Tuning a nanobody against phosphoribosylglycinamide formyltransferase

The target is phosphoribosylglycinamide formyltransferase from Actinomycetota, an enzyme of purine biosynthesis. The site spans its C-terminal helix and the neighbouring strands and loops.

Target sequence: MSARLVVLASGWGSNAQSIINAEKAQLLDVQVVGVVSNHLDAFVLTRARDAAIPAFHVGREEGEDRHTYDSRLAHVVKALKPEVVVLAGWMRILSNHFITAVGAPIINVHPALPGEFAGTQAIERAFAERDSGRASSGVMVHLVPDEGVDDGPVLGTTVVPILESDMLEDFATRMHQAEHHLLVNVLSQFTATISHLSS

Starting nanobody: QVQLQESGGGLVQPGGSLRLSCAASGFTFRVYHDSWVRQAPGEGREWVSSILSNGGNLYYADSVKGRFTIARDNVKNTLYLLMDSLKSDDTAVYYCARMELRTARLSWGQGTQVTVSS

In silico complex, binder last:
């Protein structure tokens, strides 16, 4: 039985695309049952529609407080009956209310190693430290048990070198490729565990 | 809900070994993710090692690779951290944590002190 997976993303959705590709190639035993974005024009929604995956826009309405928005988001996600939720470029902090209401494990990918470069622009911040002698950064995939930012239980990591000849674009491309590979690999092991015990 | 209790900490000299245990009791789903986490005084938490209930998603922090081994005894419902070649930088309170994957609930132990000093 394939694990039911919901993807949350705010933008371009290259990590979401890597999951979709792995599902189609049968490298992941999952069913991507929905892709949800907080932005109506996010390209990830186009990727979902092109793959015949239900695409949902759940944007914040004017004047809507965080709790009300999180309740609407949780309602949409929970209706898809996920067994795993993946944050793949989701740019909002999820509240404890959302996390509790969904009740399925939530996994995030972050382009930094544990304890490093929490928050936005982690690739750019790591690259800037090359001037101070930094020779590598990395990617992690981790669980999101609460409102903490990039600090949950680690499921896997990959070290990514920063090369002397790199421009930022070179390093960012290498980092994004590492994200795609690690995320698919972690999900493969994680969902196999869930599917086995659910049957 | 699961209750977690660490033991096996203590004072050791550099180069020594310790085995930490984390005994789980109470209700436990069969699908979970277990971790060892450490925290030195005045510092943030560091996720040290982790494992899914089926042995998948194995993780070791770079600072402990080759020296620490995570293991699980399913009969005793006990998680272990085998620590070899201990260094002063390993001094911390060590916690175990379990996420029950059906509910996404995270439970923490109370911690056990490891002190590495000559």

Every structure and binding outcome described here is computed, and none is measured. Residues are numbered sequentially along each chain, without an antibody numbering scheme.

In the starting model, the binder's framework residues Arg45 and Trp47 meet the target loop around Asp151, while its three variable loops, CDR1 to CDR3, cover the rest of the site. Each step mutates the incumbent, the best design so far.

1. What does L101H do in CDR3? Predicted affinity decreases sharply. Binder Leu101 rests against target Pro105 and Phe190, whereas the histidine variant cannot be placed reliably. A polar ring probably suits this hydrophobic patch poorly.

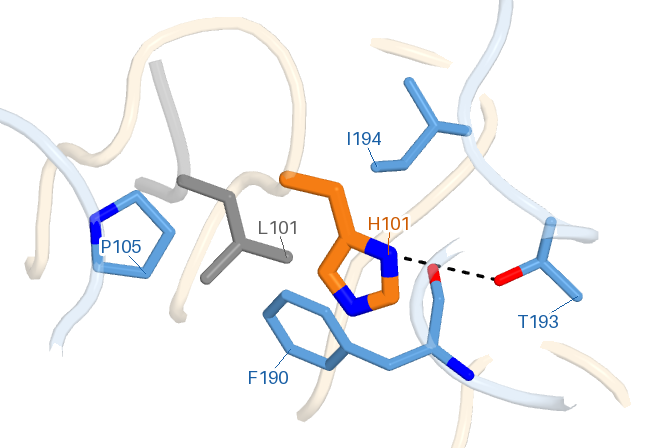
L101H beside target Pro105, Phe190, Thr193 and Ile194, with the old side chain gray, the new one orange and target residues blue. Throughout, dashed lines are the polar contacts of just the one model drawn; the text follows the consensus of the predictions, so the two can differ.

2. How does H33V in CDR1 fare? Predicted affinity increases, and the variant becomes the incumbent. Histidine touches target Leu143 and Leu155; valine keeps only Leu143, but binder Leu52, Met99 and Leu101 gain contacts with target Thr193, Pro153 and Leu143, respectively. A small nonpolar residue may let its neighbours settle closer, outweighing the hydrogen bonds that binder Asn57 loses to target Gln189 and Phe190.

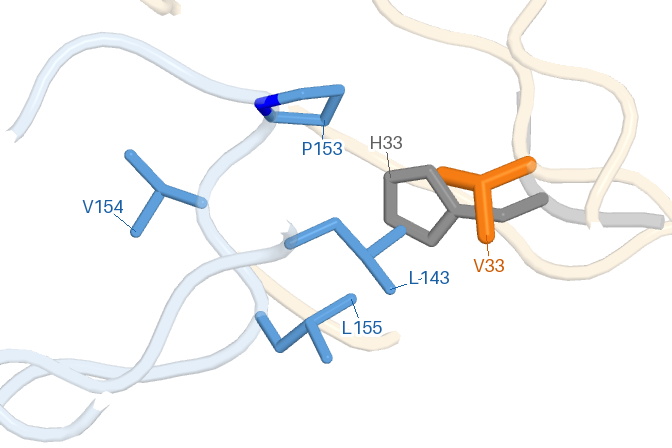
H33V with target Leu143, Pro153, Val154 and Leu155.

3. What follows from R102A/A104Q in CDR3? A large decrease in predicted affinity. Binder Arg102 grazes the target around Gly103 and Leu197, while alanine there makes no lasting contact. Glutamine at 104 trades alanine's packing against target Pro145 for a faint touch on Gly103 to Pro105. The binder also shifts, and neither mutation can be blamed alone.

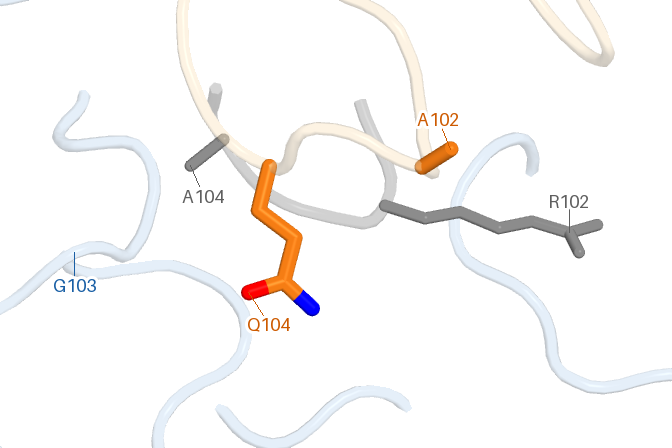
R102A/A104Q near target Gly103, with the old binder laid onto the new pose.

4. What if L52K/L101F alters CDR2 and CDR3 together? Predicted affinity decreases steeply. Both binder leucines lie against target Phe190, and no dependable binding arrangement emerges once they are replaced. A charge on this nonpolar surface, a bulkier ring, or both could be responsible.

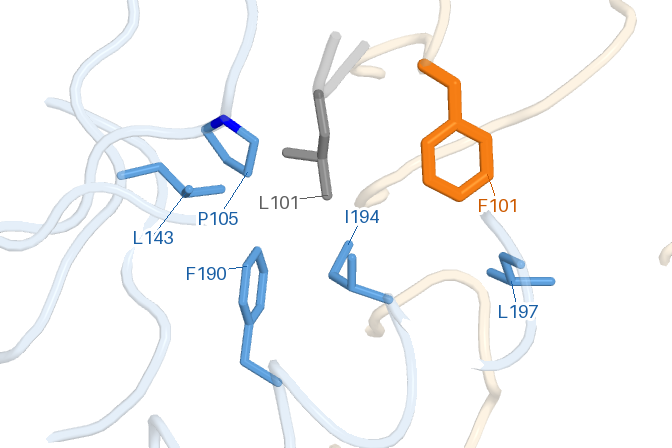
L101F, laid onto the earlier design's pose, with target Pro105, Leu143, Phe190 and Ile194.

5. Does the conservative CDR2 pair S50T/L58I matter? Yes: predicted affinity increases, and both mutations are carried forward. Threonine keeps serine's hydrogen bond to the backbone of target Val154, and neither residue at binder position 58 touches the target consistently. Elsewhere, binder Asn54 reaches target Leu197, and binder Asn57 regains its hydrogen bond to the backbone of target Phe190.

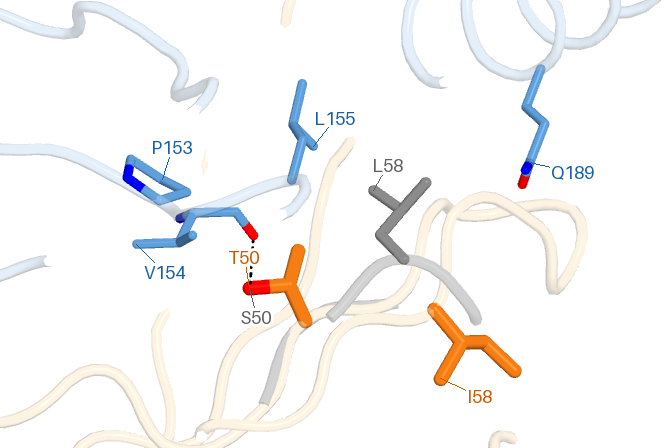
S50T/L58I with target Pro153, Val154, Leu155 and Gln189.

6. What happens when T50S restores the serine but leaves Ile58? Predicted affinity decreases, so Thr50 stays. Both side chains bond to the backbone of target Val154, so that contact does not explain the difference. Threonine's methyl group evidently contributes, perhaps by holding the hydroxyl in position.

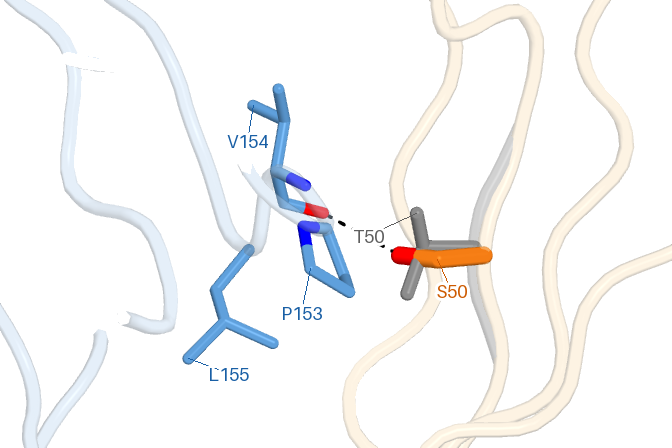
T50S beside target Pro153, Val154 and Leu155.

7. How does CDR2 respond to L52N? Predicted affinity decreases greatly. Leucine sits against target Phe190 and Thr193, while the asparagine variant yields no trustworthy complex. As the two are similar in size, this suggests a need for nonpolar character, consistent with the lysine variant in step 4.

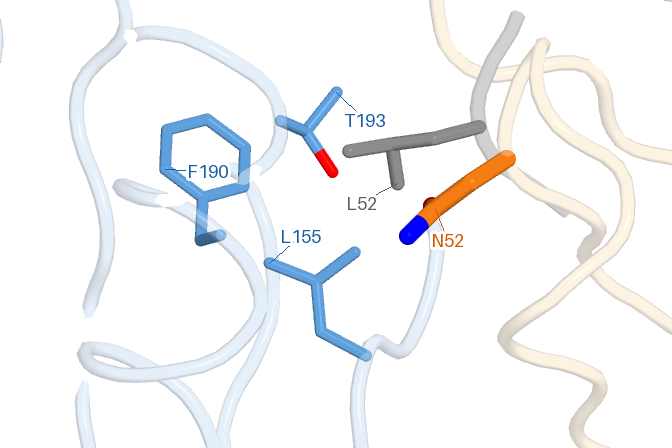
L52N with target Leu155, Phe190 and Thr193.

8. What about M99L, which exchanges one hydrophobic CDR3 residue for another? Predicted affinity decreases. Both residues contact target Leu143, Pro145 and Pro153, so the contacts offer no explanation. Flexible, unbranched methionine may simply follow the surface more closely.

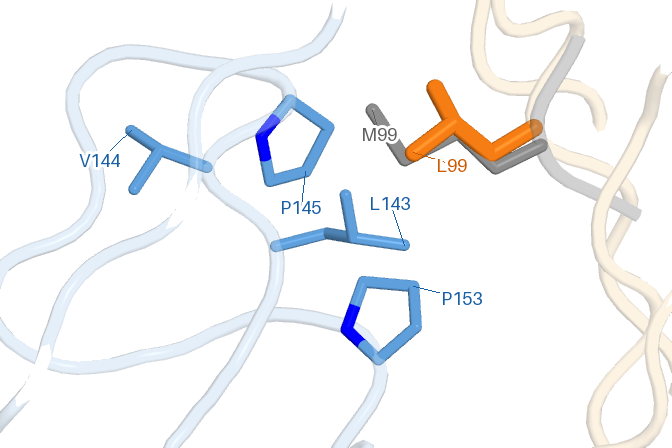
M99L among target Leu143, Val144, Pro145 and Pro153.

9. What is the effect of N57I in CDR2? Predicted affinity is essentially unchanged, and the incumbent stays. Isoleucine gives up the hydrogen bond to the backbone of target Phe190, still touches Gln189 and Phe190, and adds Leu155. Binder Asn54, Tyr59 and Met99 each lose some packing, so gains and losses may cancel.

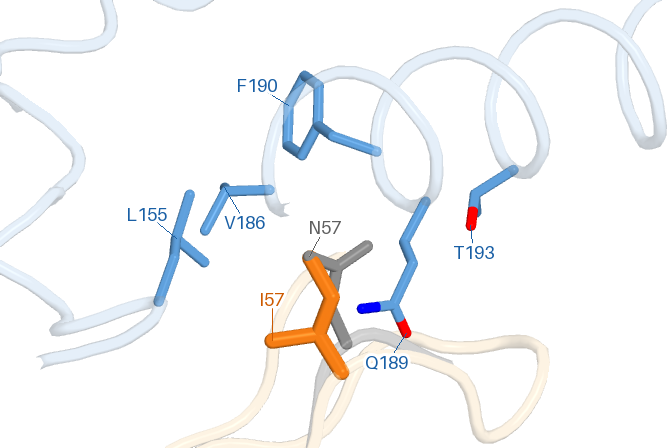
N57I with target Leu155, Val186, Gln189 and Phe190.

10. What comes of M99F/A104G, enlarging one CDR3 residue and shrinking another? Predicted affinity decreases markedly. Phenylalanine keeps target Leu143 and Pro145 but misses Pro153, and glycine loses alanine's contact with Pro145. Binder Trp47 also drops a hydrogen bond to target Asp151. The rigid ring, a looser loop, or both may be the cause.

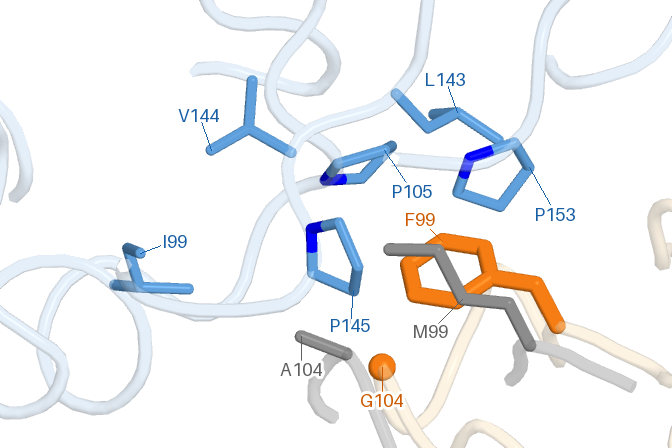
M99F/A104G with target Pro105, Leu143, Pro145 and Pro153.

11. How does N54D/L101F, spanning CDR2 and CDR3, compare? It brings a large decrease in predicted affinity. Aspartate retains the hydrogen bond to target Thr193 but loses Leu197. Phenylalanine keeps leucine's target partners, Pro105, Leu143 and Phe190, and adds Ile194. Crowding or the new charge could outweigh that addition, but this pair cannot separate them.

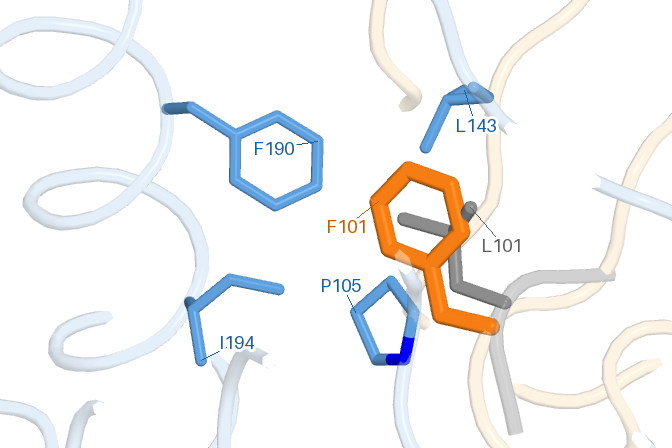
L101F with target Pro105, Leu143, Phe190 and Ile194.

12. What if N57Y/A104Y puts a tyrosine in each of those loops? Predicted affinity decreases sharply. Binder Tyr57 hydrogen-bonds to the backbone of target Leu155 instead of Phe190. Binder Tyr104 extends beyond alanine's partner, target Pro145, and bonds to the backbone of target Ile106 and Val144. These richer contacts do not explain the loss, though accommodating large rings may be costly.

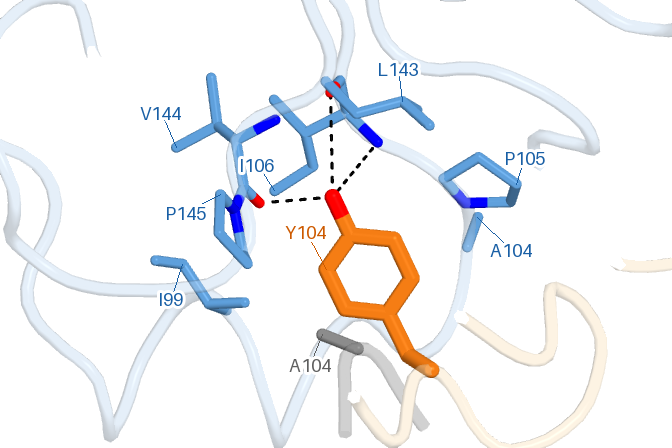
A104Y with target Ile99, Pro105, Ile106, Val144 and Pro145.

13. Where does V31M/S35R in CDR1 lead? To a steep decrease in predicted affinity. Methionine adds target Ile194 to valine's Leu197 contact, and arginine presses on target Pro153, which serine only brushes. Binder Trp47 gains target Pro114 but loses Gly152, Pro153 and a hydrogen bond to Asp151, suggesting that the added bulk disturbs its seat.

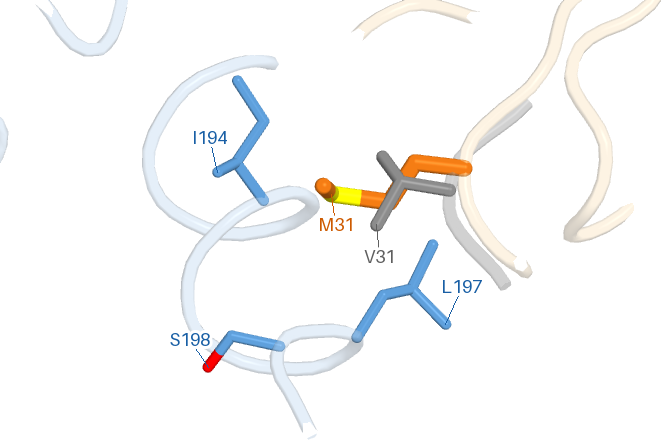
V31M near target Ile194, Leu197 and Ser198.

14. What does T50I/Y59L do to CDR2? Predicted affinity decreases greatly. In the incumbent, Thr50 bonds to the backbone of target Val154, and Tyr59 lies along target Val154 to Thr157; the variant has no reliably modelled position. Isoleucine lacks the hydroxyl and leucine the broad ring, and either loss could matter.

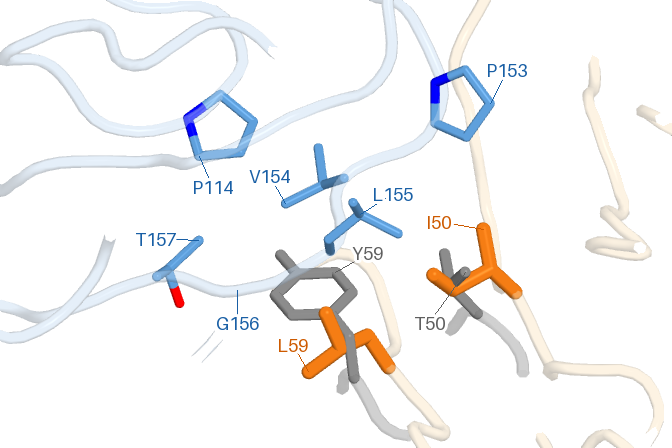
T50I/Y59L with target Pro114 and Pro153 through Thr157.

15. How does V31A/N57V, in CDR1 and CDR2, turn out? Predicted affinity increases, making this the incumbent. Alanine still touches target Leu197, while Val57 loses asparagine's hydrogen bond and merely skims target Gln189. Binder Val33 gains target Phe190, and binder Trp47 bonds to the backbone of target Gly152. Binder Leu52 moves from target Thr193 to Gln189, and binder Asn54 loses its helix packing. The interface may be settling more favourably, though neither mutation is tested alone.

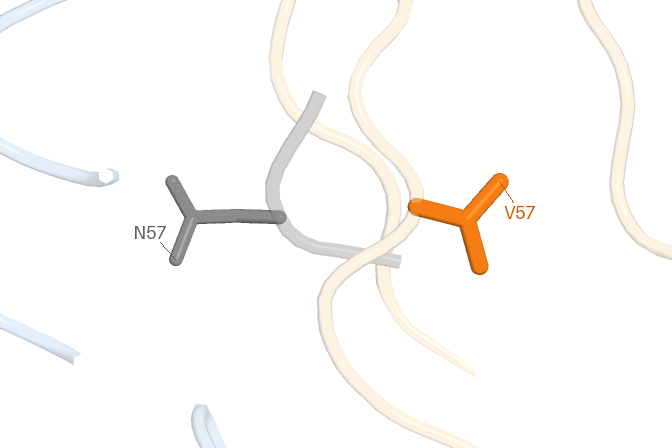
N57V, with the old binder laid onto the new pose and no target residue close enough to draw.

16. What happens with an aromatic ring in CDR2, through L52Y? Predicted affinity decreases substantially. Tyrosine keeps target Gln189 but loses Phe190, and binder Val33 parts from target Leu143 and Phe190. Despite new contacts elsewhere, the ring seems too large for this hydrophobic cluster.

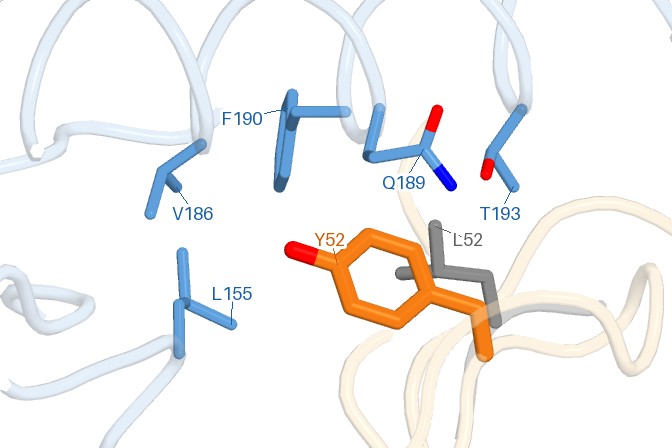
L52Y with target Leu155, Val186, Gln189 and Phe190.

17. And T50S/I58E in the same loop? The decrease in predicted affinity is large. Serine preserves the bond to target Val154. Binder Ile58 by now rests on target Leu155 and Gln189, contacts that glutamate does not hold. Serine is already unfavourable in step 6, and losing the isoleucine packing probably adds to the cost.

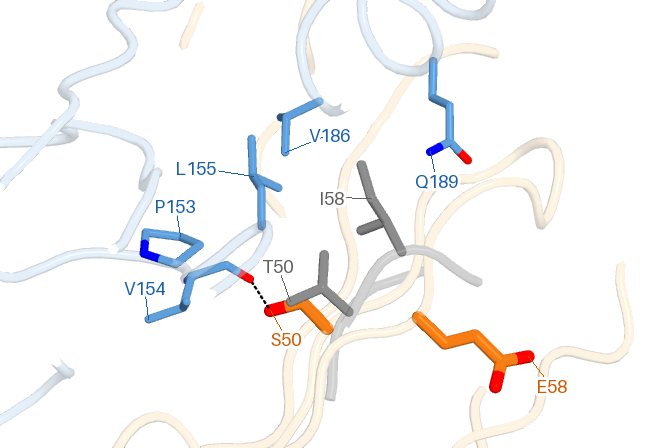
T50S/I58E with target Val154, Leu155, Val186 and Gln189.

18. What results from S35T/V57A in CDR1 and CDR2? Predicted affinity decreases strongly. Threonine and alanine turn glancing contacts with target Pro153 and Gln189, respectively, into closer packing. However, binder Trp47 loses target Gly152 and Pro153 while gaining Pro114. The echo of step 13 suggests that enlarging position 35 displaces the tryptophan, although both steps include another mutation.

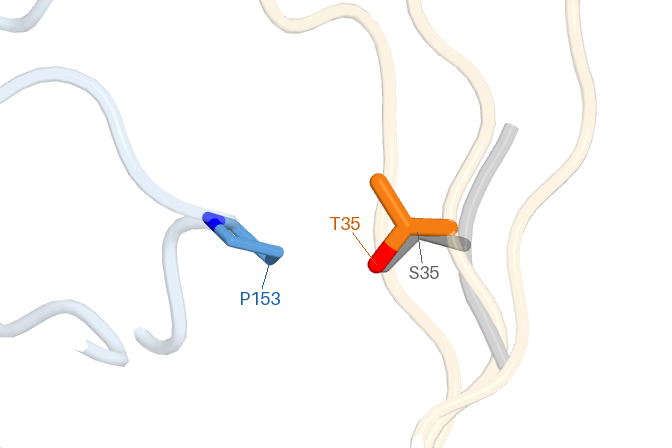
S35T beside target Pro153.

The best design is the incumbent from step 15, carrying V31A/H33V/S50T/N57V/L58I. Its predicted affinity is far higher than that of the start, and its interface is modelled with confidence.

Final nanobody: QVQLQESGGGLVQPGGSLRLSCAASGFTFRAYVDSWVRQAPGEGREWVSTILSNGGVIYYADSVKGRFTIARDNVKNTLYLLMDSLKSDDTAVYYCARMELRTARLSWGQGTQVTVSS

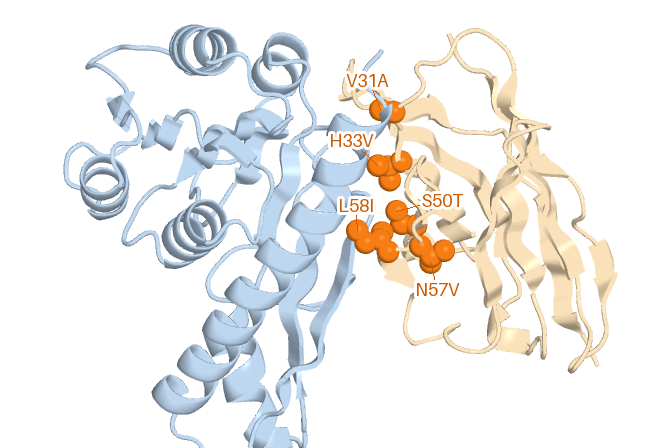
The whole final complex, with the target pale blue, the binder pale orange and the side chains that differ from the start as orange spheres.

What, then, does this target want? The predictions favor moderately sized hydrophobic side chains over its nonpolar surface: binder Val33 on target Leu143 and Phe190, Leu52 on target Gln189 and Phe190, Met99 on target Leu143 and Pro145, and Leu101 on target Pro105 and Phe190. Binder Ala104 and Leu106 extend this cover over the target's prolines.

Along target Asp151 to Thr157, they favor hydrogen bonds to the backbone, supported by packing. Binder Trp47 and Thr50 supply the bonds, with threonine preferred to serine, while Ile58 and Tyr59 lie against the strand. Compact residues suffice at binder positions 31 and 57.

The predictions disfavor polar replacements for binder Leu52 and Leu101, tyrosine at 52 and leucine at 99. With less certainty, because the evidence comes from paired mutations, they also argue against enlarging Ser35, replacing binder Ala104, placing phenylalanine at 99 or 101, or adding negative charge at 54 or 58. Extra contacts at a mutated residue are a poor guide to predicted affinity, especially when Trp47 or the hydrophobic cluster loses contacts in exchange.